Interviewer: This site on an exonuclease domain-containing protein mixes positive charges with exposed aromatic rings, mostly on loops. How does a small helical binder meet both kinds of chemistry?

The target is: MNRFAVIDTETTWGDAVMSVGIVIADAVTFELIDKRYYILMPFKDHGGMYTDALYANGIKPDLECSREQAMADLTDFLSNHGATAMFAYNAAFDCRHLPELNHLDWYDIMKVAAYRQHNSSIPDCADCYGTGRLKRGYGVESIYRMLSKERQYCELHNALTDAIDELMIMKLLDHEIDKYTLARI

The starting minibinder, of 63 residues, is: MEEVFQSFVRSARDLIPDLTPEEAREEIDYLWKKLEVFLREDQGFTDEQVRRFKERILRELAK

Predicted starting complex, target first:
Amino acid sequence: MNRFAVIDTETTWGDAVMSVGIVIADAVTFELIDKRYYILMPFKDHGGMYTDALYANGIKPDLECSREQAMADLTDFLSNHGATAMFAYNAAFDCRHLPELNHLDWYDIMKVAAYRQHNSSIPDCADCYGTGRLKRGYGVESIYRMLSKERQYCELHNALTDAIDELMIMKLLDHEIDKYTLARI
Amino acid sequence: MEEVFQSFVRSARDLIPDLTPEEAREEIDYLWKKLEVFLREDQGFTDEQVRRFKERILRELAK
């Protein structure tokens, strides 16, 4: 594996995909190589909790288009970078929302980031299930704050910036990419 | 509202497979708090409607 992708989806309350953010990273250095952002129009539902984040901080999509057009462009983007490994935070969620990509290899960042066995920054006093997973604070915002020590960090819930932040979580965890074999879904 | 119900059930199922039944209920109750706020504040649900919605979710997740 020379490169991998980190992907994030934002959905309406009715489970329709509103946006997709994707970054391509180097599998050795975890440095960002390329990125794309899609807004899928029209929404069939009443929007979602984070509809206001679609254009937050002046972020503009590379394409604002139909699902079919976005998935075609995304497929070409992945192919052009030779990226066949998909990483996502709680990856089962993103995988089932993007069935066009279900033939790729999927890995769940949360299986590493939110587990005491794999994240040494989790305090000894943190409340965990029997599996080692945090009961609370297992989300991107809390984990990013924990690893970066940036207590003022706020997750935007924008698909592109969240994908970038999820890549940063992987960098800060400081594991070799092979560690994530245990997180394959 | 059926879509919201199904979305919650699917999302809960993403997070609970590795948990014991007791831990799964604890996680479901935690996730429910977020949906309850949406139902009351955004959708105007009464206490009875909220109770019925949660009961339906719990029945579905117990299958």
């Amino acid at each position: 594996m020379n490169r991998f992708a980190v992907i994030d989806t934002e959905t309406t309350w009715g489970d329709a995909v509103m946006s997709v953010g994707i970054v391509i990273a180097d599998a050795v250095t975890f440095e960002l190589i390329d990125k794309r952002y899609y807004i899928l129009m029209p929404f069939k539902d009443h929007g979602g909790m984070y509809t206001d984040a679609l254009y937050a901080n002046g972020i503009k999509p590379d394409l604002e288009c139909s699902r079919e057009q976005a998935m075609a462009d995304l497929t070409d983007f992945l192919s052009n970078h030779g990226a066949t490994a998909m990483f996502a935070y709680n990856a089962a969620f993103d995988c089932r929302h993007l069935p066009e990509l279900n033939h790729l290899d999927w890995y769940d960042i949360m299986k590493v980031a939110a587990y005491r066995q794999h994240n040494s920054s989790i305090p000894d006093c943190a409340d965990c299930y029997g599996t080692g997973r945090l009961k609370r604070g297992y989300g991107v915002e809390s984990i990013y704050r924990m690893l970066s020590k940036e207590r003022q960090y706020c997750e935007l819930h924008n698909a592109l910036t969240d994908a970038i932040d999820e890549l940063m979580i992987m960098k800060l965890l400081d594991h070799e990419i092979d560690k994530y074999t245990l997180a394959r879904i | 509202m059926e879509e919201v119900f199904q979305s919650f059930v699917r999302s809960a199922r993403d997070l609970i497979p590795d948990l014991t039944p007791e831990e799964a209920r604890e996680e479901i109750d935690y996730l429910w708090k977020k949906l309850e706020v949406f139902l009351r504040e955004d959708q105007g649900f009464t206490d009875e409607q909220v109770r019925r919605f949660k009961e339906r979710i719990l029945r579905e997740l117990a299958k």

Designer: Its first helix runs past the target's Trp13, Asp15 and Arg96. Its second faces the target's loop from Tyr129 to Tyr138 and also reaches Trp13. Every structure and binding effect here, however plausible, is computed rather than measured.

Interviewer: The first trial makes S11N, E27W and Y30L in the binder. What is the expected outcome against the starting design, our current lead?

Designer: Binding is likely much impaired, and the variant has no reliable placement on the target. In the lead, Ser11 hydrogen-bonds to the target's Arg96, and Tyr30 rests against its Arg136 and Tyr138. The binder's Glu27 forms a salt bridge with target Arg133 and hydrogen bonds with Tyr129 and Tyr138. Tryptophan cannot supply that charge, but any of these mutations could contribute.

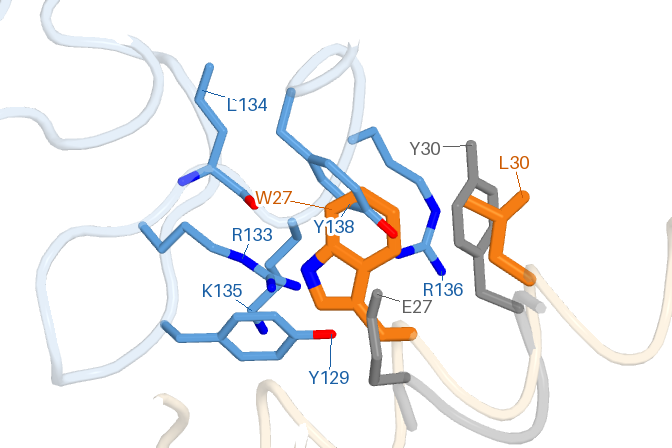
E27W and Y30L are laid onto the earlier pose near the target's Tyr129, Arg133, Arg136 and Tyr138, with old side chains gray, new ones orange and target residues blue. Dashes in these pictures mark polar contacts in a single prediction; the text follows the consensus of the predictions, so the two can differ.

Interviewer: True or false: D14I changes binding very little.

Designer: False; predicted binding deteriorates. Asp14, in the binder's first helix, touches the target's Ala92 and pairs with its Arg96. Isoleucine keeps Ala92 and reaches the target's Phe93, but loses the salt bridge. The extra nonpolar contact apparently does not repay the lost charge.

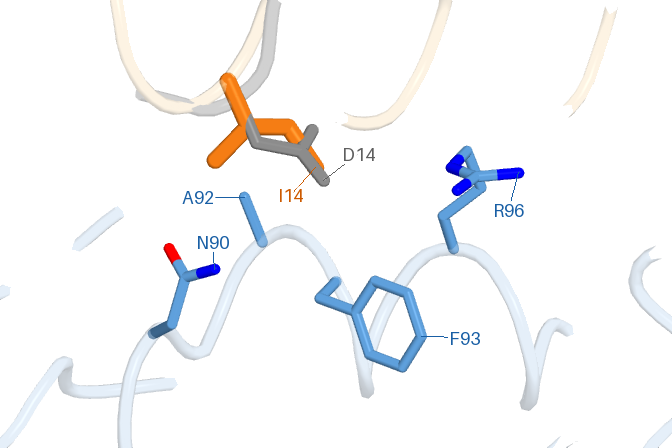
D14I is shown with the target's Ala92, Phe93 and Arg96.

Interviewer: Would ordering D14I with Y30H and F38R give me a better binder?

Designer: No, a far worse one by prediction, with no trustworthy bound structure. Beyond the known cost of D14I, the binder's Tyr30 becomes a smaller ring, and its Phe38, which lies against the target's Trp13, becomes charged. Their separate effects are unknown.

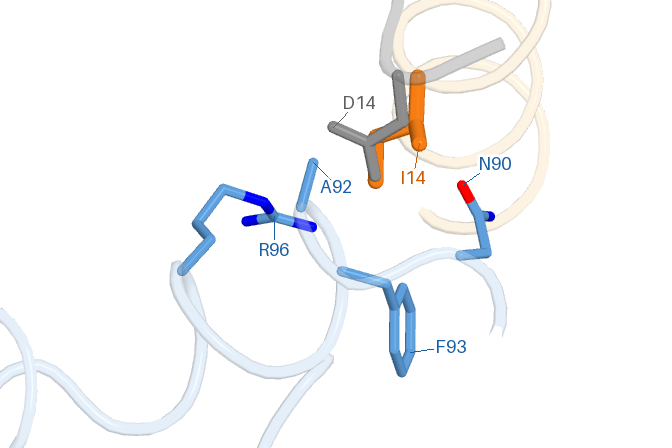
D14I is shown beside the target's Asn90, Ala92, Phe93 and Arg96.

Interviewer: Tell me plainly whether E3D helps or harms.

Designer: Neither, really, in the predictions. Near the start of the binder's first helix, both glutamate and aspartate touch the target's Gly14, so the extra length seems unnecessary. The current lead stays.

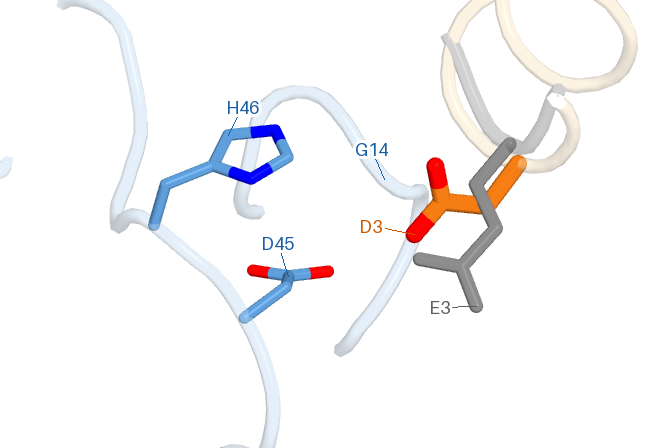
E3D is shown with the target's Gly14, Asp45 and His46.

Interviewer: Is binding enhanced by E3Y, E26Y and F38H together?

Designer: No, it is predicted to be greatly diminished, and the binder's position becomes uncertain. Tyrosine cannot preserve the salt bridge from binder Glu26 to target Lys135. The variant also puts a bulky ring where Glu3 meets the target's Gly14, and a more polar ring where Phe38 meets its Trp13. Each is a plausible cost.

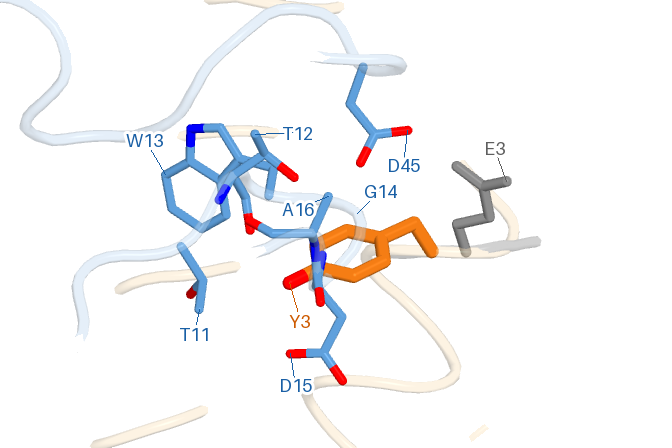
E3Y is laid onto the earlier pose near the target's Trp13, Gly14 and Asp15.

Interviewer: Is the combination of E23V, L31Y and L35N likely to be harmful?

Designer: Yes, likely very harmful, and no dependable complex emerges. All sit in the binder's second helix. Glu23 lies against the target's Tyr129 and hydrogen-bonds to the backbone of its Gly130, which a valine side chain cannot do. Binder Leu31 only grazes target Tyr138, while Leu35 gives target Trp13 a nonpolar partner that asparagine would probably replace poorly.

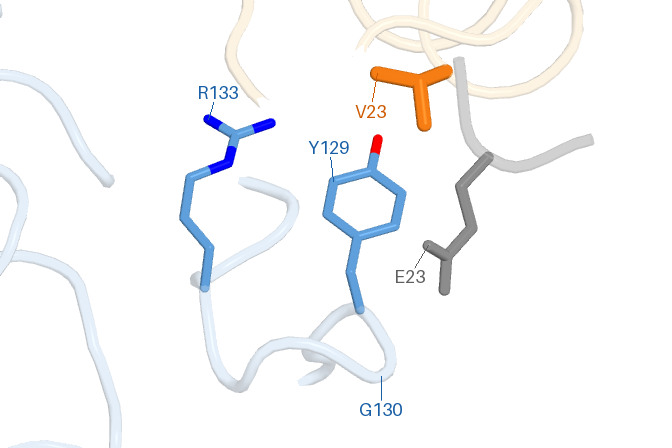
E23V is shown with the target's Tyr129, Gly130 and Arg133.

Interviewer: What binding outcome do you expect from D18S?

Designer: Likely much impaired relative to the current lead, with the binding arrangement in doubt. Asp18, in the loop between the binder's first two helices, only brushes the target's Lys111 and Thr131, so its contacts do not explain such a loss. Its charge may matter near that lysine, or it may help shape the loop.

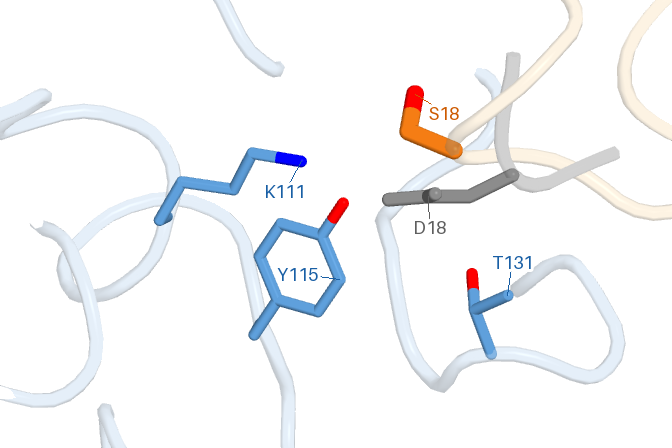
D18S is laid onto the earlier pose near the target's Lys111, Tyr115 and Thr131.

Interviewer: True or false: L19V, E26I and L31E together change binding very little.

Designer: False; modelled binding deteriorates sharply, and the binder finds no convincing fit. Valine shortens the binder's loop residue that leans on target Tyr129, and isoleucine removes the charge paired with target Lys135. Glutamate adds a charge at binder position 31, where leucine hardly meets the target. I cannot apportion the blame.

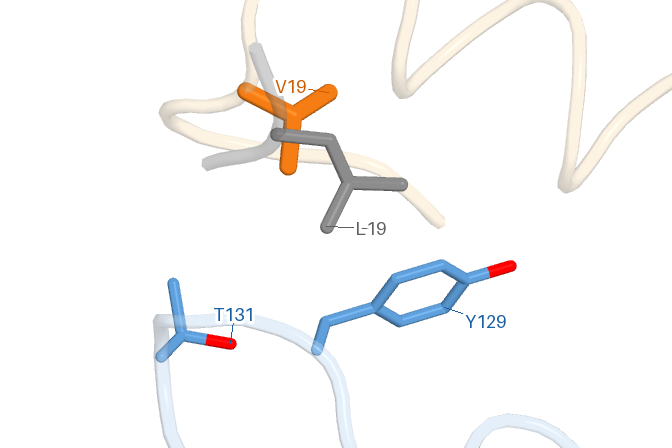
L19V is laid onto the earlier pose near the target's Tyr129 and Thr131.

Interviewer: Would ordering V4I, D14E and E27R get me a better binder?

Designer: No, the prediction is a far worse one, whose placement is unreliable. V4I enlarges a binder side chain touching the target's Trp13, and D14E lengthens the acid paired with its Arg96. E27R is the most suspicious chemically, since it puts a positive charge by the target's Arg133, but this trial does not isolate it.

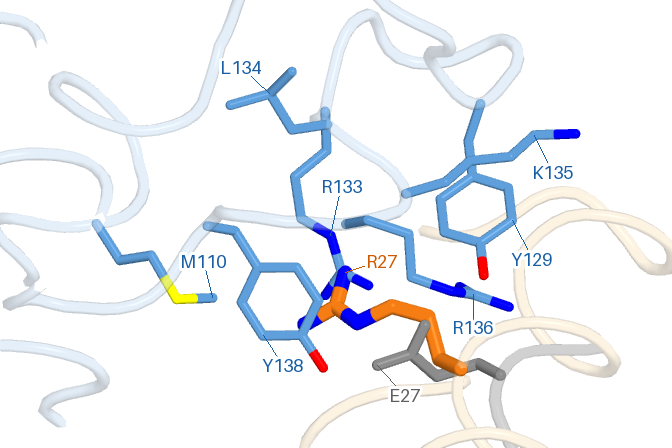
E27R is laid onto the earlier pose near the target's Tyr129, Arg133, Arg136 and Tyr138.

Interviewer: Plainly, does combining L19I, E27K and F38L help or harm?

Designer: It harms predicted binding severely, leaving no credible complex. Again the binder's acid facing target Arg133 becomes a base. The other mutations stay nonpolar, although they reshape the contacts with the target's Tyr129 and Trp13 and could also contribute.

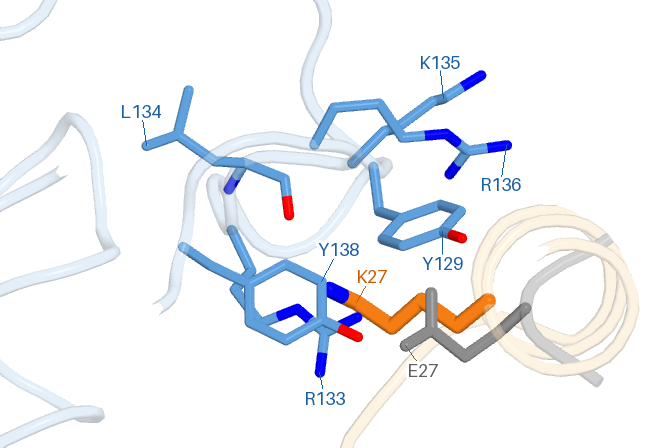
E27K is laid onto the earlier pose near the target's Tyr129, Arg133, Lys135 and Tyr138.

Interviewer: Is binding enhanced by E27S alone?

Designer: No, computed binding is greatly diminished, and the bound arrangement is uncertain. This isolates the binder's position 27. Serine adds neither bulk nor positive charge, so losing the glutamate appears sufficient. I infer that the target's Arg133 and neighboring tyrosines favor a carboxylate, which fits the tryptophan, arginine and lysine variants too.

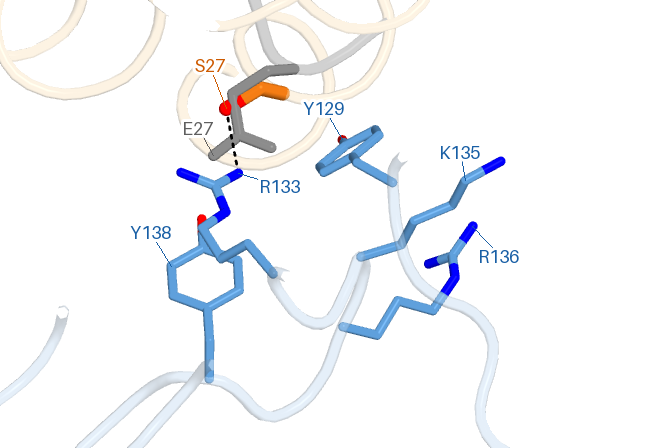
E27S is shown with the target's Tyr129, Arg133, Arg136 and Tyr138.

Interviewer: Is K34P likely to be harmful?

Designer: No, likely beneficial, and it becomes the current lead. Lys34, in the binder's second helix, has no consistent target contact, whereas proline sits against the target's Met49. The binder's Glu27 also gains a salt bridge with target Arg136. Proline usually disrupts helices, so a local bend might contribute, as might the nonpolar contact or the removal of positive charge.

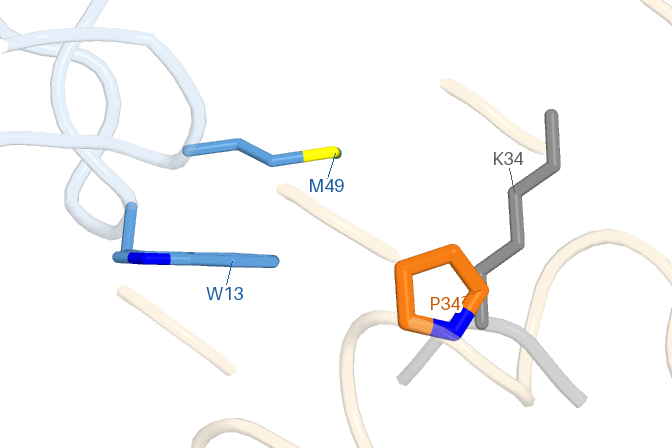
K34P is shown with the target's Trp13 and Met49.

Interviewer: What is the expected outcome of L15V on that lead?

Designer: Binding is likely impaired. Leu15, in the binder's first helix, nestles against the target's Met110, and its backbone hydrogen-bonds to target Arg133. Valine only skims those residues and the target's Asn90, and the hydrogen bond disappears. Leucine's longer reach seems to matter.

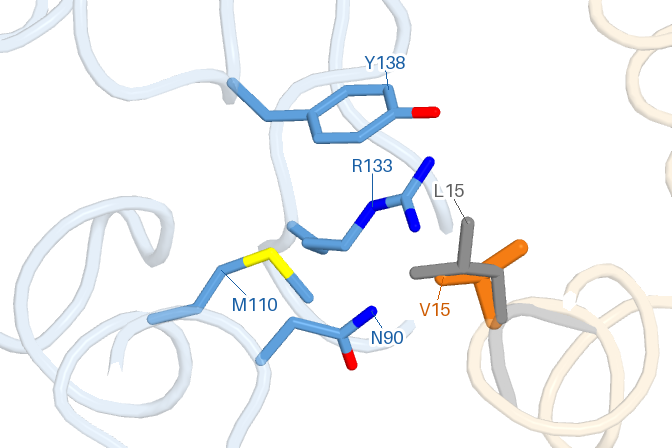
L15V is shown with the target's Asn90, Met110, Arg133 and Tyr138.

Interviewer: True or false: F38V changes binding very little.

Designer: True, as predicted, so it is not carried forward. In the current lead, Phe38 touches the target's Trp13 and His46, while valine keeps no lasting contact. Binder Glu3 and Val4 lose their contacts with target Gly14 and Trp13, and Ser7 its hydrogen bond to target Asp15. However, binder Asp18 gains a salt bridge with target Lys111, and Glu26 settles against target Lys135. The gains may offset the losses.

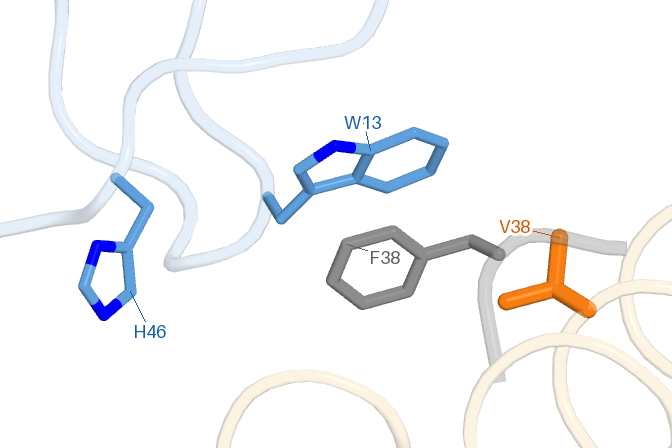
F38V is shown with the target's Trp13 and His46.

Interviewer: Would ordering S7G give me a better binder than I have now?

Designer: Yes, a better one by prediction, and it becomes the current lead. Ser7, in the binder's first helix, touches and hydrogen-bonds to the target's Asp15. Glycine gives that up and only brushes target Asp15 and Arg96, yet the binder's Asp14 gains contact with target Phe93. Removing the side chain may let the helix settle differently, though the contacts only partly explain the gain.

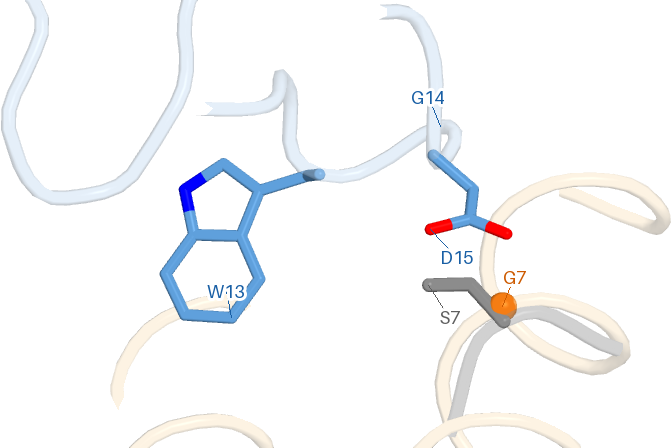
S7G is shown with the target's Trp13, Gly14 and Asp15.

Interviewer: Tell me plainly whether E3D, D18E and E27D together help or harm.

Designer: They help, in the predictions, and all are carried forward. Binder Asp3 still touches target Gly14. Where Asp18 only grazes the target's Lys111, Tyr115 and Thr131, the longer Glu18 forms a salt bridge with the lysine and lies against the other two, hydrogen-bonding to both. Binder Asp27 keeps the salt bridge to target Arg133 and hydrogen bonding to Tyr129, now with a backbone bond too, but gives up Arg136 and Tyr138.

Elsewhere, binder Asp14 and Glu26 gain close contact with target Arg96 and Lys135, respectively, while Leu15 loses its backbone bond to target Arg133. Glu18 is a tempting explanation, but no variant isolates it.

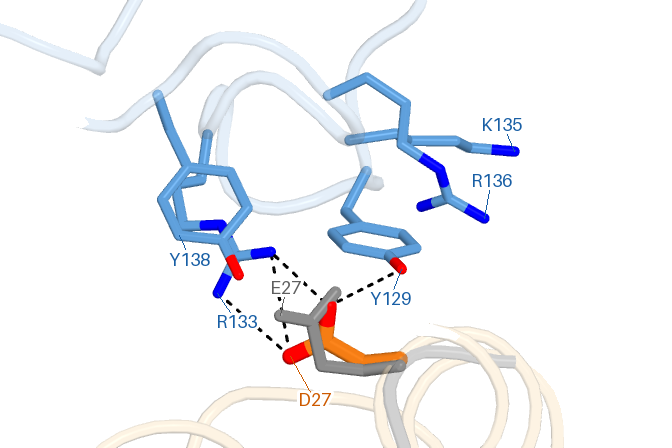
E27D is shown with the target's Tyr129, Arg133, Arg136 and Tyr138.

Interviewer: Which design is best overall?

Designer: This one, carrying E3D, S7G, D18E, E27D and K34P. It is predicted to bind far better than the start, with a confidently modelled interface.

Its sequence is: MEDVFQGFVRSARDLIPELTPEEAREDIDYLWKPLEVFLREDQGFTDEQVRRFKERILRELAK

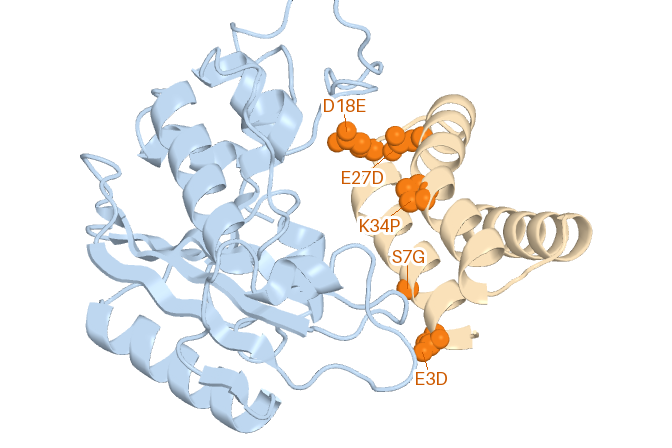
The final complex shows the target in pale blue and the binder in pale orange, with side chains that differ from the start as orange spheres.

Interviewer: What does this target want from a binder?

Designer: The predictions favor acids facing its positive charges: aspartate at binder position 14 for Arg96, an acid at 18 near Lys111, and aspartate or glutamate at 27 for Arg133. They favor leucine at 15 against the target's Met110, glycine at 7, and proline at 34 beside its Met49.

The best design also keeps Glu23 and Glu26 facing target Gly130 and Lys135, Leu19 on target Tyr129, Tyr30 on target Arg136 and Tyr138, and Val4 and Leu35 around target Trp13, though none is tested alone. Binder position 3 accepts either acid, and 38 tolerates valine. Above all, the predictions argue against removing the negative charge at 14, 18 or 27, and against shortening Leu15.